# Mutations in a minibinder designed against a Bacteroidota nuclease-domain protein

The starting design is a 66-residue minibinder whose three helices sit against a Bacteroidota protein, the Phage-Barnase-EndoU-ColicinE5/D-RelE like nuclease 3 domain-containing protein. The target sequence may cover only one domain. All structures and outcomes here come from computer prediction, and real binding may differ.

Target sequence: MSKIAGLFAAAHQGLVENETLEFGCFPNFVAQKINMETGVNIKGAKRLITSSGISHAIKQHGNDQLEKQRGQKGLTVSDFELIPTIIANYDRVEKGHENRGCKGLLFIKQINDVDYYVAMKLRTNGGDSKLEFATMYAKHKKSQCINTPASNKLL

Starting design: QFKKFSPLSKEEFIKLYKIVKKILKEQGNVKLYREFKKALKKELKNYNLDSAIEIYKEVLDFLEYQ

Computed backbone of the complex, before any changes:
Amino acid sequence: MSKIAGLFAAAHQGLVENETLEFGCFPNFVAQKINMETGVNIKGAKRLITSSGISHAIKQHGNDQLEKQRGQKGLTVSDFELIPTIIANYDRVEKGHENRGCKGLLFIKQINDVDYYVAMKLRTNGGDSKLEFATMYAKHKKSQCINTPASNKLL
Amino acid sequence: QFKKFSPLSKEEFIKLYKIVKKILKEQGNVKLYREFKKALKKELKNYNLDSAIEIYKEVLDFLEYQ
Repeated sequence: MSKIAGLFAAAHQGLVENETLEFGCFPNFVAQKINMETGVNIKGAKRLITSSGISHAIKQHGNDQLEKQRGQKGLTVSDFELIPTIIANYDRVEKGHENRGCKGLLFIKQINDVDYYVAMKLRTNGGDSKLEFATMYAKHKKSQCINTPASNKLL
Repeated sequence: QFKKFSPLSKEEFIKLYKIVKKILKEQGNVKLYREFKKALKKELKNYNLDSAIEIYKEVLDFLEYQ
């Protein structure tokens, strides 16, 4: 079982303790490029994924039936396991929504026929900065999934 | 440490470069590979050997999960 599958299980069981998984910082030259492109300075911030963050994303995007109504894909444990890959090898990064003084980044990557959007939030506590997973959503490639059999699948 | 910046020979630098290149190509991370190469060339052109070593360490640390 992957470390992220362990966080997913903790989130699913409703454990009180917020379990965490921490990864290394972006290289400084990458952080500089992201700062130039987005205005968000992540130098020295370790990447953090928590069971609380996964739980929030499941609540928002885990129901496939509701997500399909929004043109989105319901999230599974396999999707969350992609988060390290998406943020390490993103196609595009944008400035995310700023909330309560916390700047954000949106990492975007297509994997197979799915477009993933991973929102990260920059938190600073006692001089220690973390780039923390906030949420994720996913979209099937609109034309390739729906129109492959020559007509809309009645959506 | 200032005076400890160069236990690495030229050959050892080339080996580290090849290791990072191989990992990044296997992951399909073309963007990171291009930026790594650019950053490394900049520091080596200016004889900033300590900074070049730091670039290797930062990239290898970043890739540890992958």

Binder residues L32, E35, F36 and A39 of helix 2, with I55 and V59 of helix 3, surround the target's F29. E35 also forms a salt bridge with target K33. On helix 3, E58 hydrogen-bonds to target N28, and F62 lies against target F26, P27, R47 and A88. Binder Q27, N29 and K31 form hydrogen bonds along the target's A88–D91 stretch.

Each trial mutates the working design, the best so far, and is compared with it. Mutations always refer to the binder.

## Trial 1: K31I+I55L+F62S

With K31I+I55L+F62S, predicted binding is far weaker. The variant has no reliable placement on the target, so its contacts are unknown. Isoleucine cannot supply K31's hydrogen bond to the target's D91 backbone, serine lacks the ring of F62, and leucine reshapes the surface facing target F29. Any of these could contribute, and the starting design is kept.

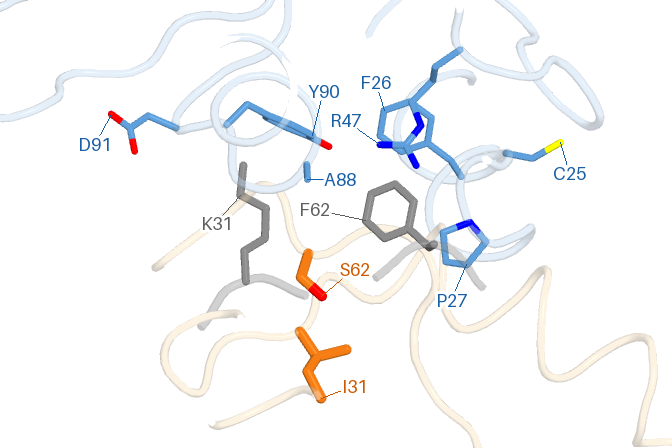
F62S and K31I laid onto the earlier pose near target F26, P27, R47 and Y90, with old side chains gray, new ones orange and target residues blue. Only one of the repeated predictions is pictured each time, with dashes for its possible hydrogen bonds; a bond that most other predictions lack is treated as absent in the text.

## Trial 2: K31W

K31W is predicted to weaken binding. At the start of helix 2, tryptophan keeps the contact with target Y90 and reaches V30, but the hydrogen bond to the D91 backbone disappears. Binder K38 also comes close to the like-charged target K33, and F62 loses its backbone hydrogen bond to target R47. A flexible hydrogen-bond donor may suit position 31 better than a bulky ring, and the mutation is dropped.

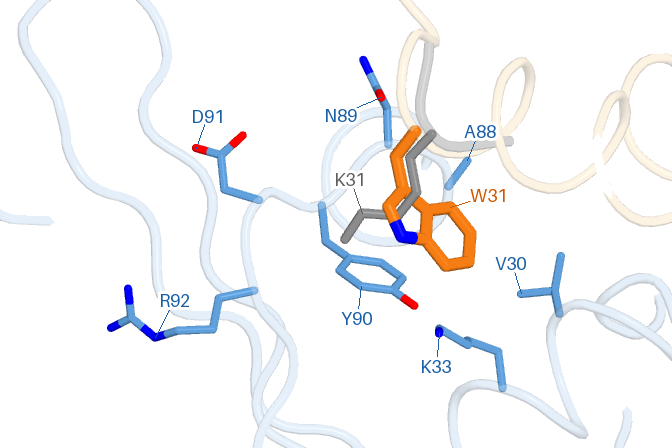
K31W with target V30, K33, Y90 and D91.

## Trial 3: K31R+Y33L+D61E

K31R+Y33L+D61E comes out ahead in the prediction and becomes the working design. R31 lies along target Y90 and hydrogen-bonds to its backbone, a role suited to arginine's long reach and flat, donor-rich tip. Position 33 has no lasting target contact before or after, and E61 gives up D61's marginal contact with target G24 and C25. Arginine is a plausible source of the gain, though it is not isolated. F62's bond to target R47 is lost here too, so it appears dispensable.

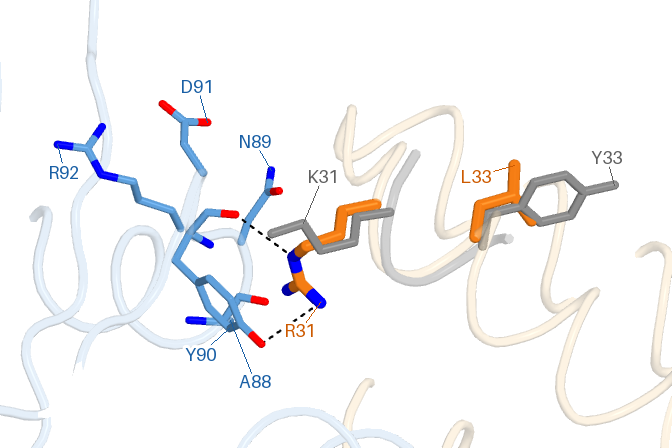
K31R and Y33L, with target A88 through R92.

## Trial 4: F62Y+Q66N

Predicted affinity falls sharply with F62Y+Q66N, and the pair is discarded. No dependable bound arrangement emerges. Tyrosine adds a hydroxyl to the ring that rested against target F26, P27, R47 and A88, whereas the C-terminal Q66 only grazed R47, P84 and A88. Its closer involvement makes position 62 the likelier cause.

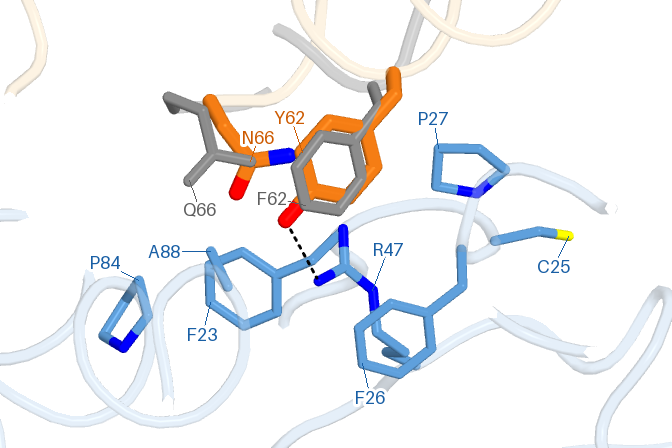
F62Y and Q66N with target F26, P27, R47, P84 and A88.

## Trial 5: G28N+R31K

The modelled interaction gets weaker with G28N+R31K. In the loop after helix 1, asparagine preserves G28's backbone hydrogen bond to target N89. Lysine still touches target Y90 but loses arginine's bond to its backbone, and a new contact between binder Q66 and target A88 does not compensate. This fits a preference for arginine, although losing a flexible loop glycine could also matter. G28 and R31 stay.

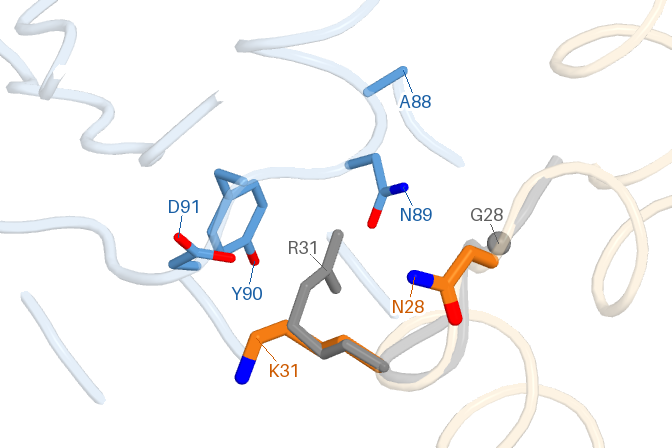
R31K and G28N beside target A88, N89, Y90 and D91.

## Trial 6: I19E+Q27L+F36S

I19E+Q27L+F36S falls far behind in the prediction and is not kept. The model cannot place this variant with confidence. Previously, Q27 bonded to target N89 through its backbone, F36 touched target F29, and I19 made no regular target contact. A charge at position 19 might disturb the binder's own fold, and serine at 36 removes hydrophobic bulk, but these effects cannot be separated.

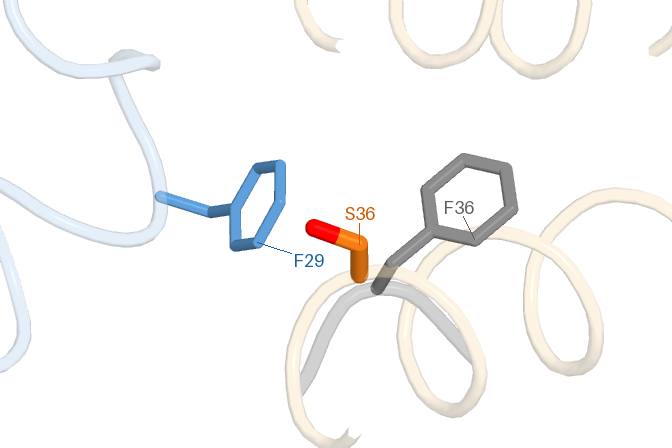
F36S beside target F29.

## Trial 7: I55L+F62S

I55L+F62S is predicted to weaken binding greatly, again leaving the binder's position uncertain. The failure in trial 1 therefore recurs without K31I. Leucine remains a hydrophobic partner for target F29, while serine is much too small to cover the surface around target F26 and P27. F62S is the stronger suspect, though neither mutation is tested alone and neither is kept.

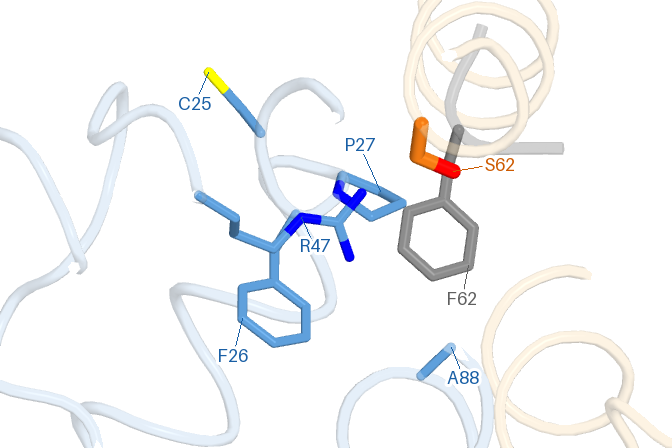
F62S with target C25, F26, P27, R47 and A88.

## Trial 8: E58F+F62H

For E58F+F62H, predicted binding is much weaker, and the working design stands. There is no trustworthy complex to inspect. Phenylalanine cannot reproduce E58's hydrogen bonds to the side chain and backbone of target N28, and histidine puts a smaller, more polar ring at 62. Either change could loosen helix 3 from the target.

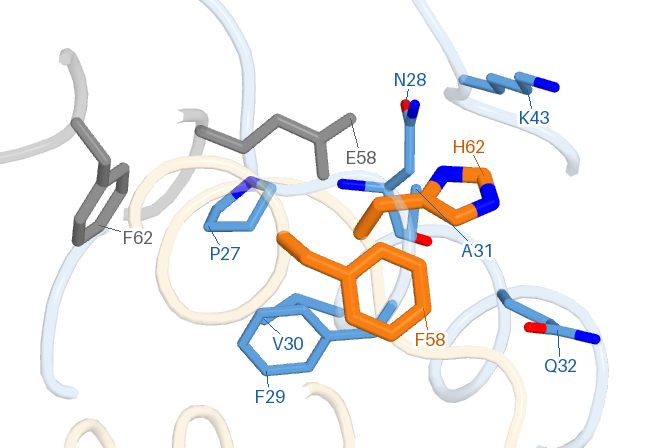
F62H and E58F laid onto the earlier pose, with target P27, N28, F29 and V30.

## Trial 9: I23K+Q27L

Predicted affinity rises with I23K+Q27L, and both mutations are carried forward. Position 23 in helix 1 has no persistent target contact with either side chain. L27 keeps the hydrogen bond to target N89, which uses the binder's backbone and so does not need glutamine. The contacts do not explain the gain, which might arise within the binder.

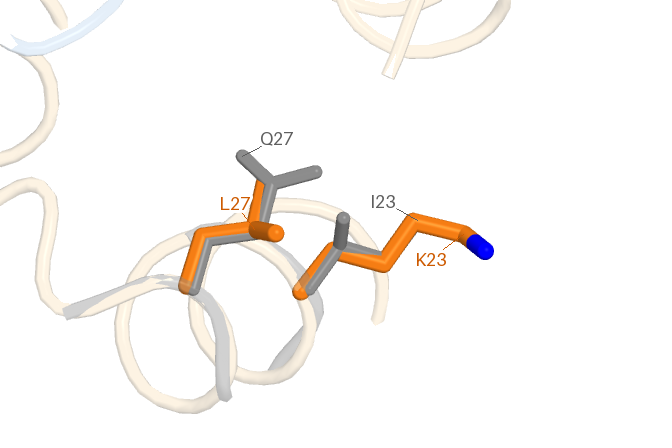
Q27L and I23K, with no target residue near enough to draw.

## Trial 10: I55M

I55M leaves predicted binding essentially unchanged. Methionine touches target F29 as isoleucine does, suggesting that this helix 3 position accepts a flexible hydrophobic side chain as well as a branched one. I55 is retained.

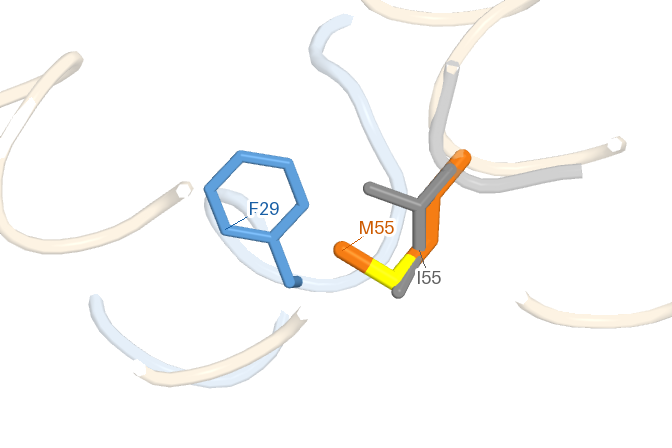
I55M beside target F29.

## Trial 11: L49I+I55M

L49I+I55M comes out about level in the prediction. M55 again meets target F29, while position 49, early in helix 3, forms no stable target contact with either isomer. The conservative swap appears tolerated, and the working design is unchanged.

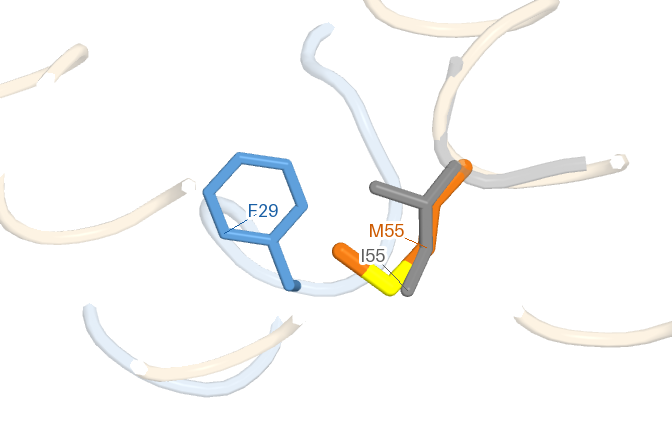
I55M and target F29.

## Trial 12: Y47G

Y47G is predicted to strengthen binding and joins the working design. Binder position 47 lies in the loop between helices 2 and 3, and neither residue engages the target consistently, so the contacts offer no explanation. Glycine permits backbone angles that are unfavorable for other residues and may ease the turn between the two helices that flank target F29.

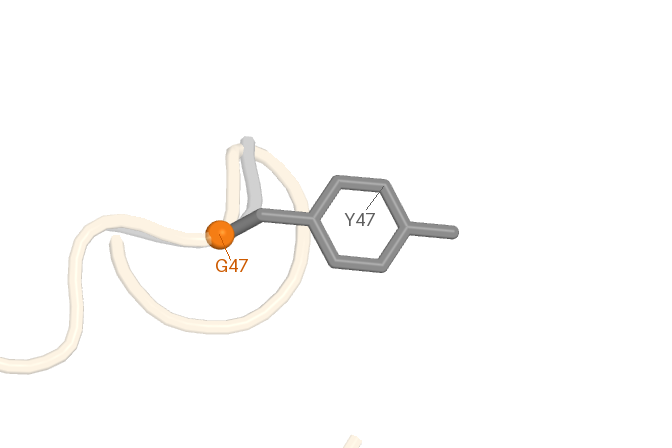
Y47G, with no target residue within drawing range.

## Trial 13: K21S+F36S

The modelled interaction gets much weaker with K21S+F36S, which is rejected. Position 21 in helix 1 remains out of regular contact, and S36 still reaches target F29 with much less nonpolar surface. Binder V59 loses target P27, and binder Y65 loses target E22. This suggests a shift of helix 3, although it cannot be assigned to one mutation.

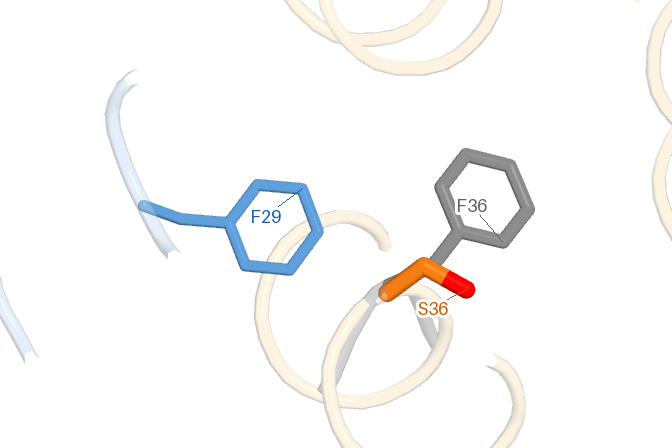
F36S next to target F29.

## Trial 14: F62Y

F62Y alone makes predicted affinity fall steeply, so F62 stays. Tyrosine keeps the contacts with target F26, P27, R47 and A88 and even adds a hydrogen bond to the A88 backbone. The contacts thus do not account for the loss. The hydroxyl may be costly to accommodate at a site suited to a nonpolar ring, and this mutation could be enough to explain trial 4.

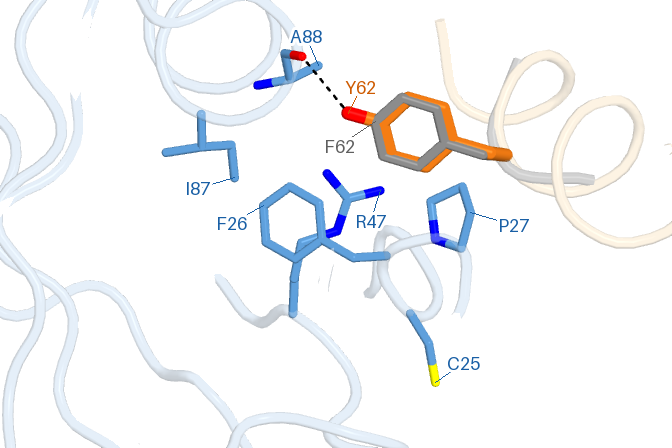
F62Y among target C25, F26, P27, R47, I87 and A88.

## Trial 15: K25R+K45D+I55M

With K25R+K45D+I55M, predicted binding is about the same, and none of the three is adopted. M55 maintains the contact with target F29. Positions 25 in helix 1 and 45 in helix 2 do not steadily meet the target, which may be why even a charge reversal at 45 has little apparent effect.

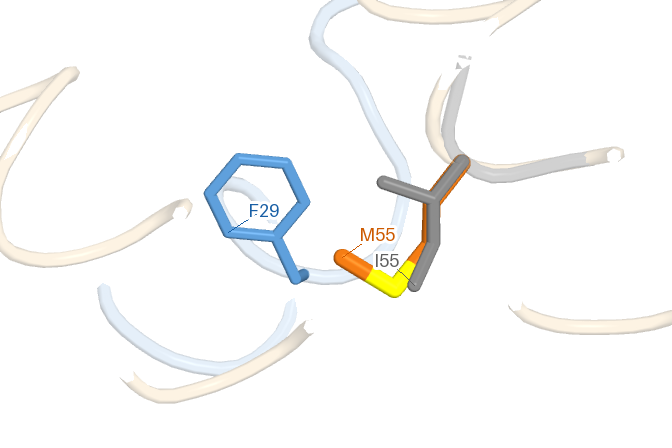
I55M facing target F29.

## Trial 16: F36L

F36L comes out far behind in the prediction and is set aside. Leucine still touches target F29, but binder Y65 loses its contact with target E22. Hydrophobic character alone seems insufficient in this design, where the phenylalanine ring may both fit target F29 and help position helix 3.

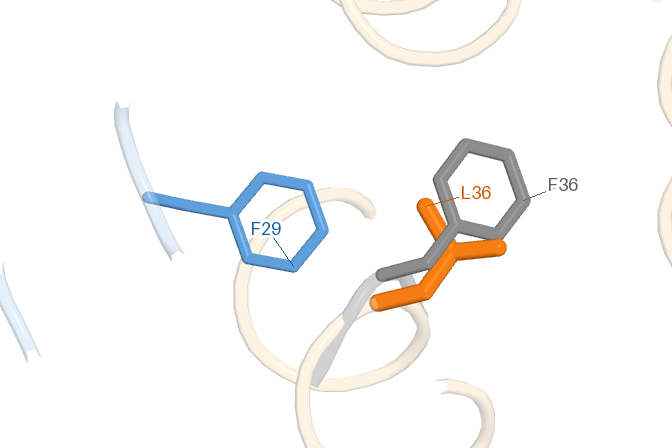
F36L beside target F29.

## Trial 17: F36S+E64K

F36S+E64K makes little difference to predicted affinity and is not carried forward. S36 touches target F29, and position 64 in helix 3 has no sustained target contact before or after. Binder L27 loses its backbone bond to target N89, and V59 loses target P27. The contacts do not explain why this variant holds up when the other replacements of F36 do not. E64K may compensate, but it is never tried alone, so the need for F36 appears to depend on context.

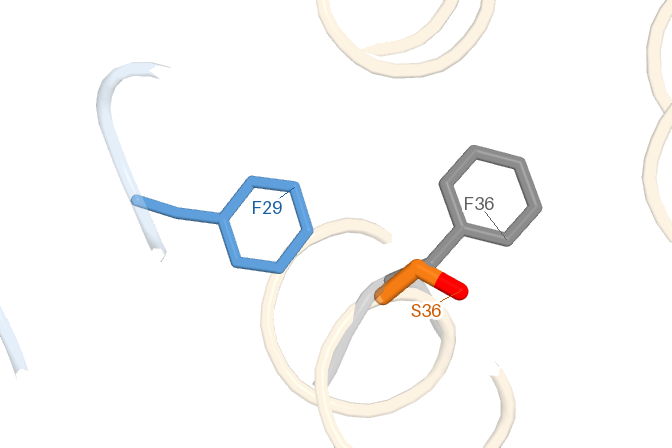
F36S with target F29.

## The final design

The best design overall comes from trial 12 and carries I23K+Q27L+K31R+Y33L+Y47G+D61E. Its predicted binding is far stronger than that of the starting design, and its interface is modelled with confidence.

Final design: QFKKFSPLSKEEFIKLYKIVKKKLKELGNVRLLREFKKALKKELKNGNLDSAIEIYKEVLEFLEYQ

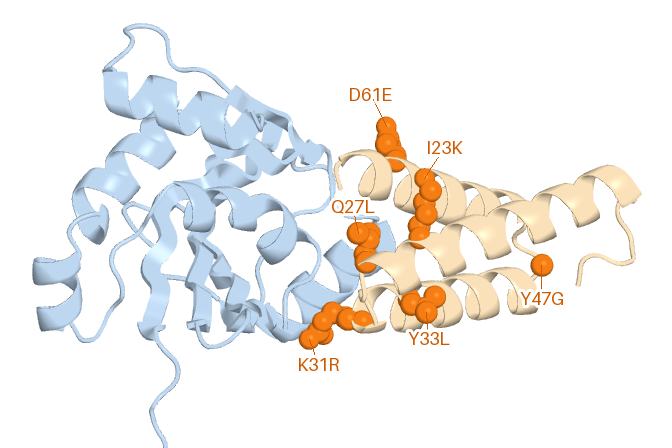
The whole final complex, with the target pale blue, the binder pale orange and side chains that differ from the start as orange spheres.

## What the target wants from a binder

The predictions favor a largely hydrophobic cradle around target F29, formed by binder L32, F36, A39, I55 and V59. Isoleucine and methionine serve about equally at 55. Phenylalanine is the safest choice at 36, since leucine fares badly and serine is tolerated only in the variant with E64K.

The clearest preference is for phenylalanine at binder position 62, against target F26, P27, R47 and A88. Tyrosine is unfavorable even with an added hydrogen bond, and every variant containing serine or histidine there also does poorly. Nearby, binder Y65 covers target E22, F23 and G24.

At the polar edge, the predictions favor a long hydrogen-bond donor at 31, probably arginine, over tryptophan. R31 lies against target Y90 and, in the final model, bonds to the D91 backbone. The final design also keeps hydrogen bonds from the L27 backbone to target N89, from N29 to the A88 backbone and from E58 to the N28 backbone, along with the salt bridge between E35 and target K33. These are sensible to preserve, although none is tested in isolation.

Away from the interface, the predictions favor glycine in the loop at binder position 47, so residues that support the binding helices deserve attention alongside those that touch the target.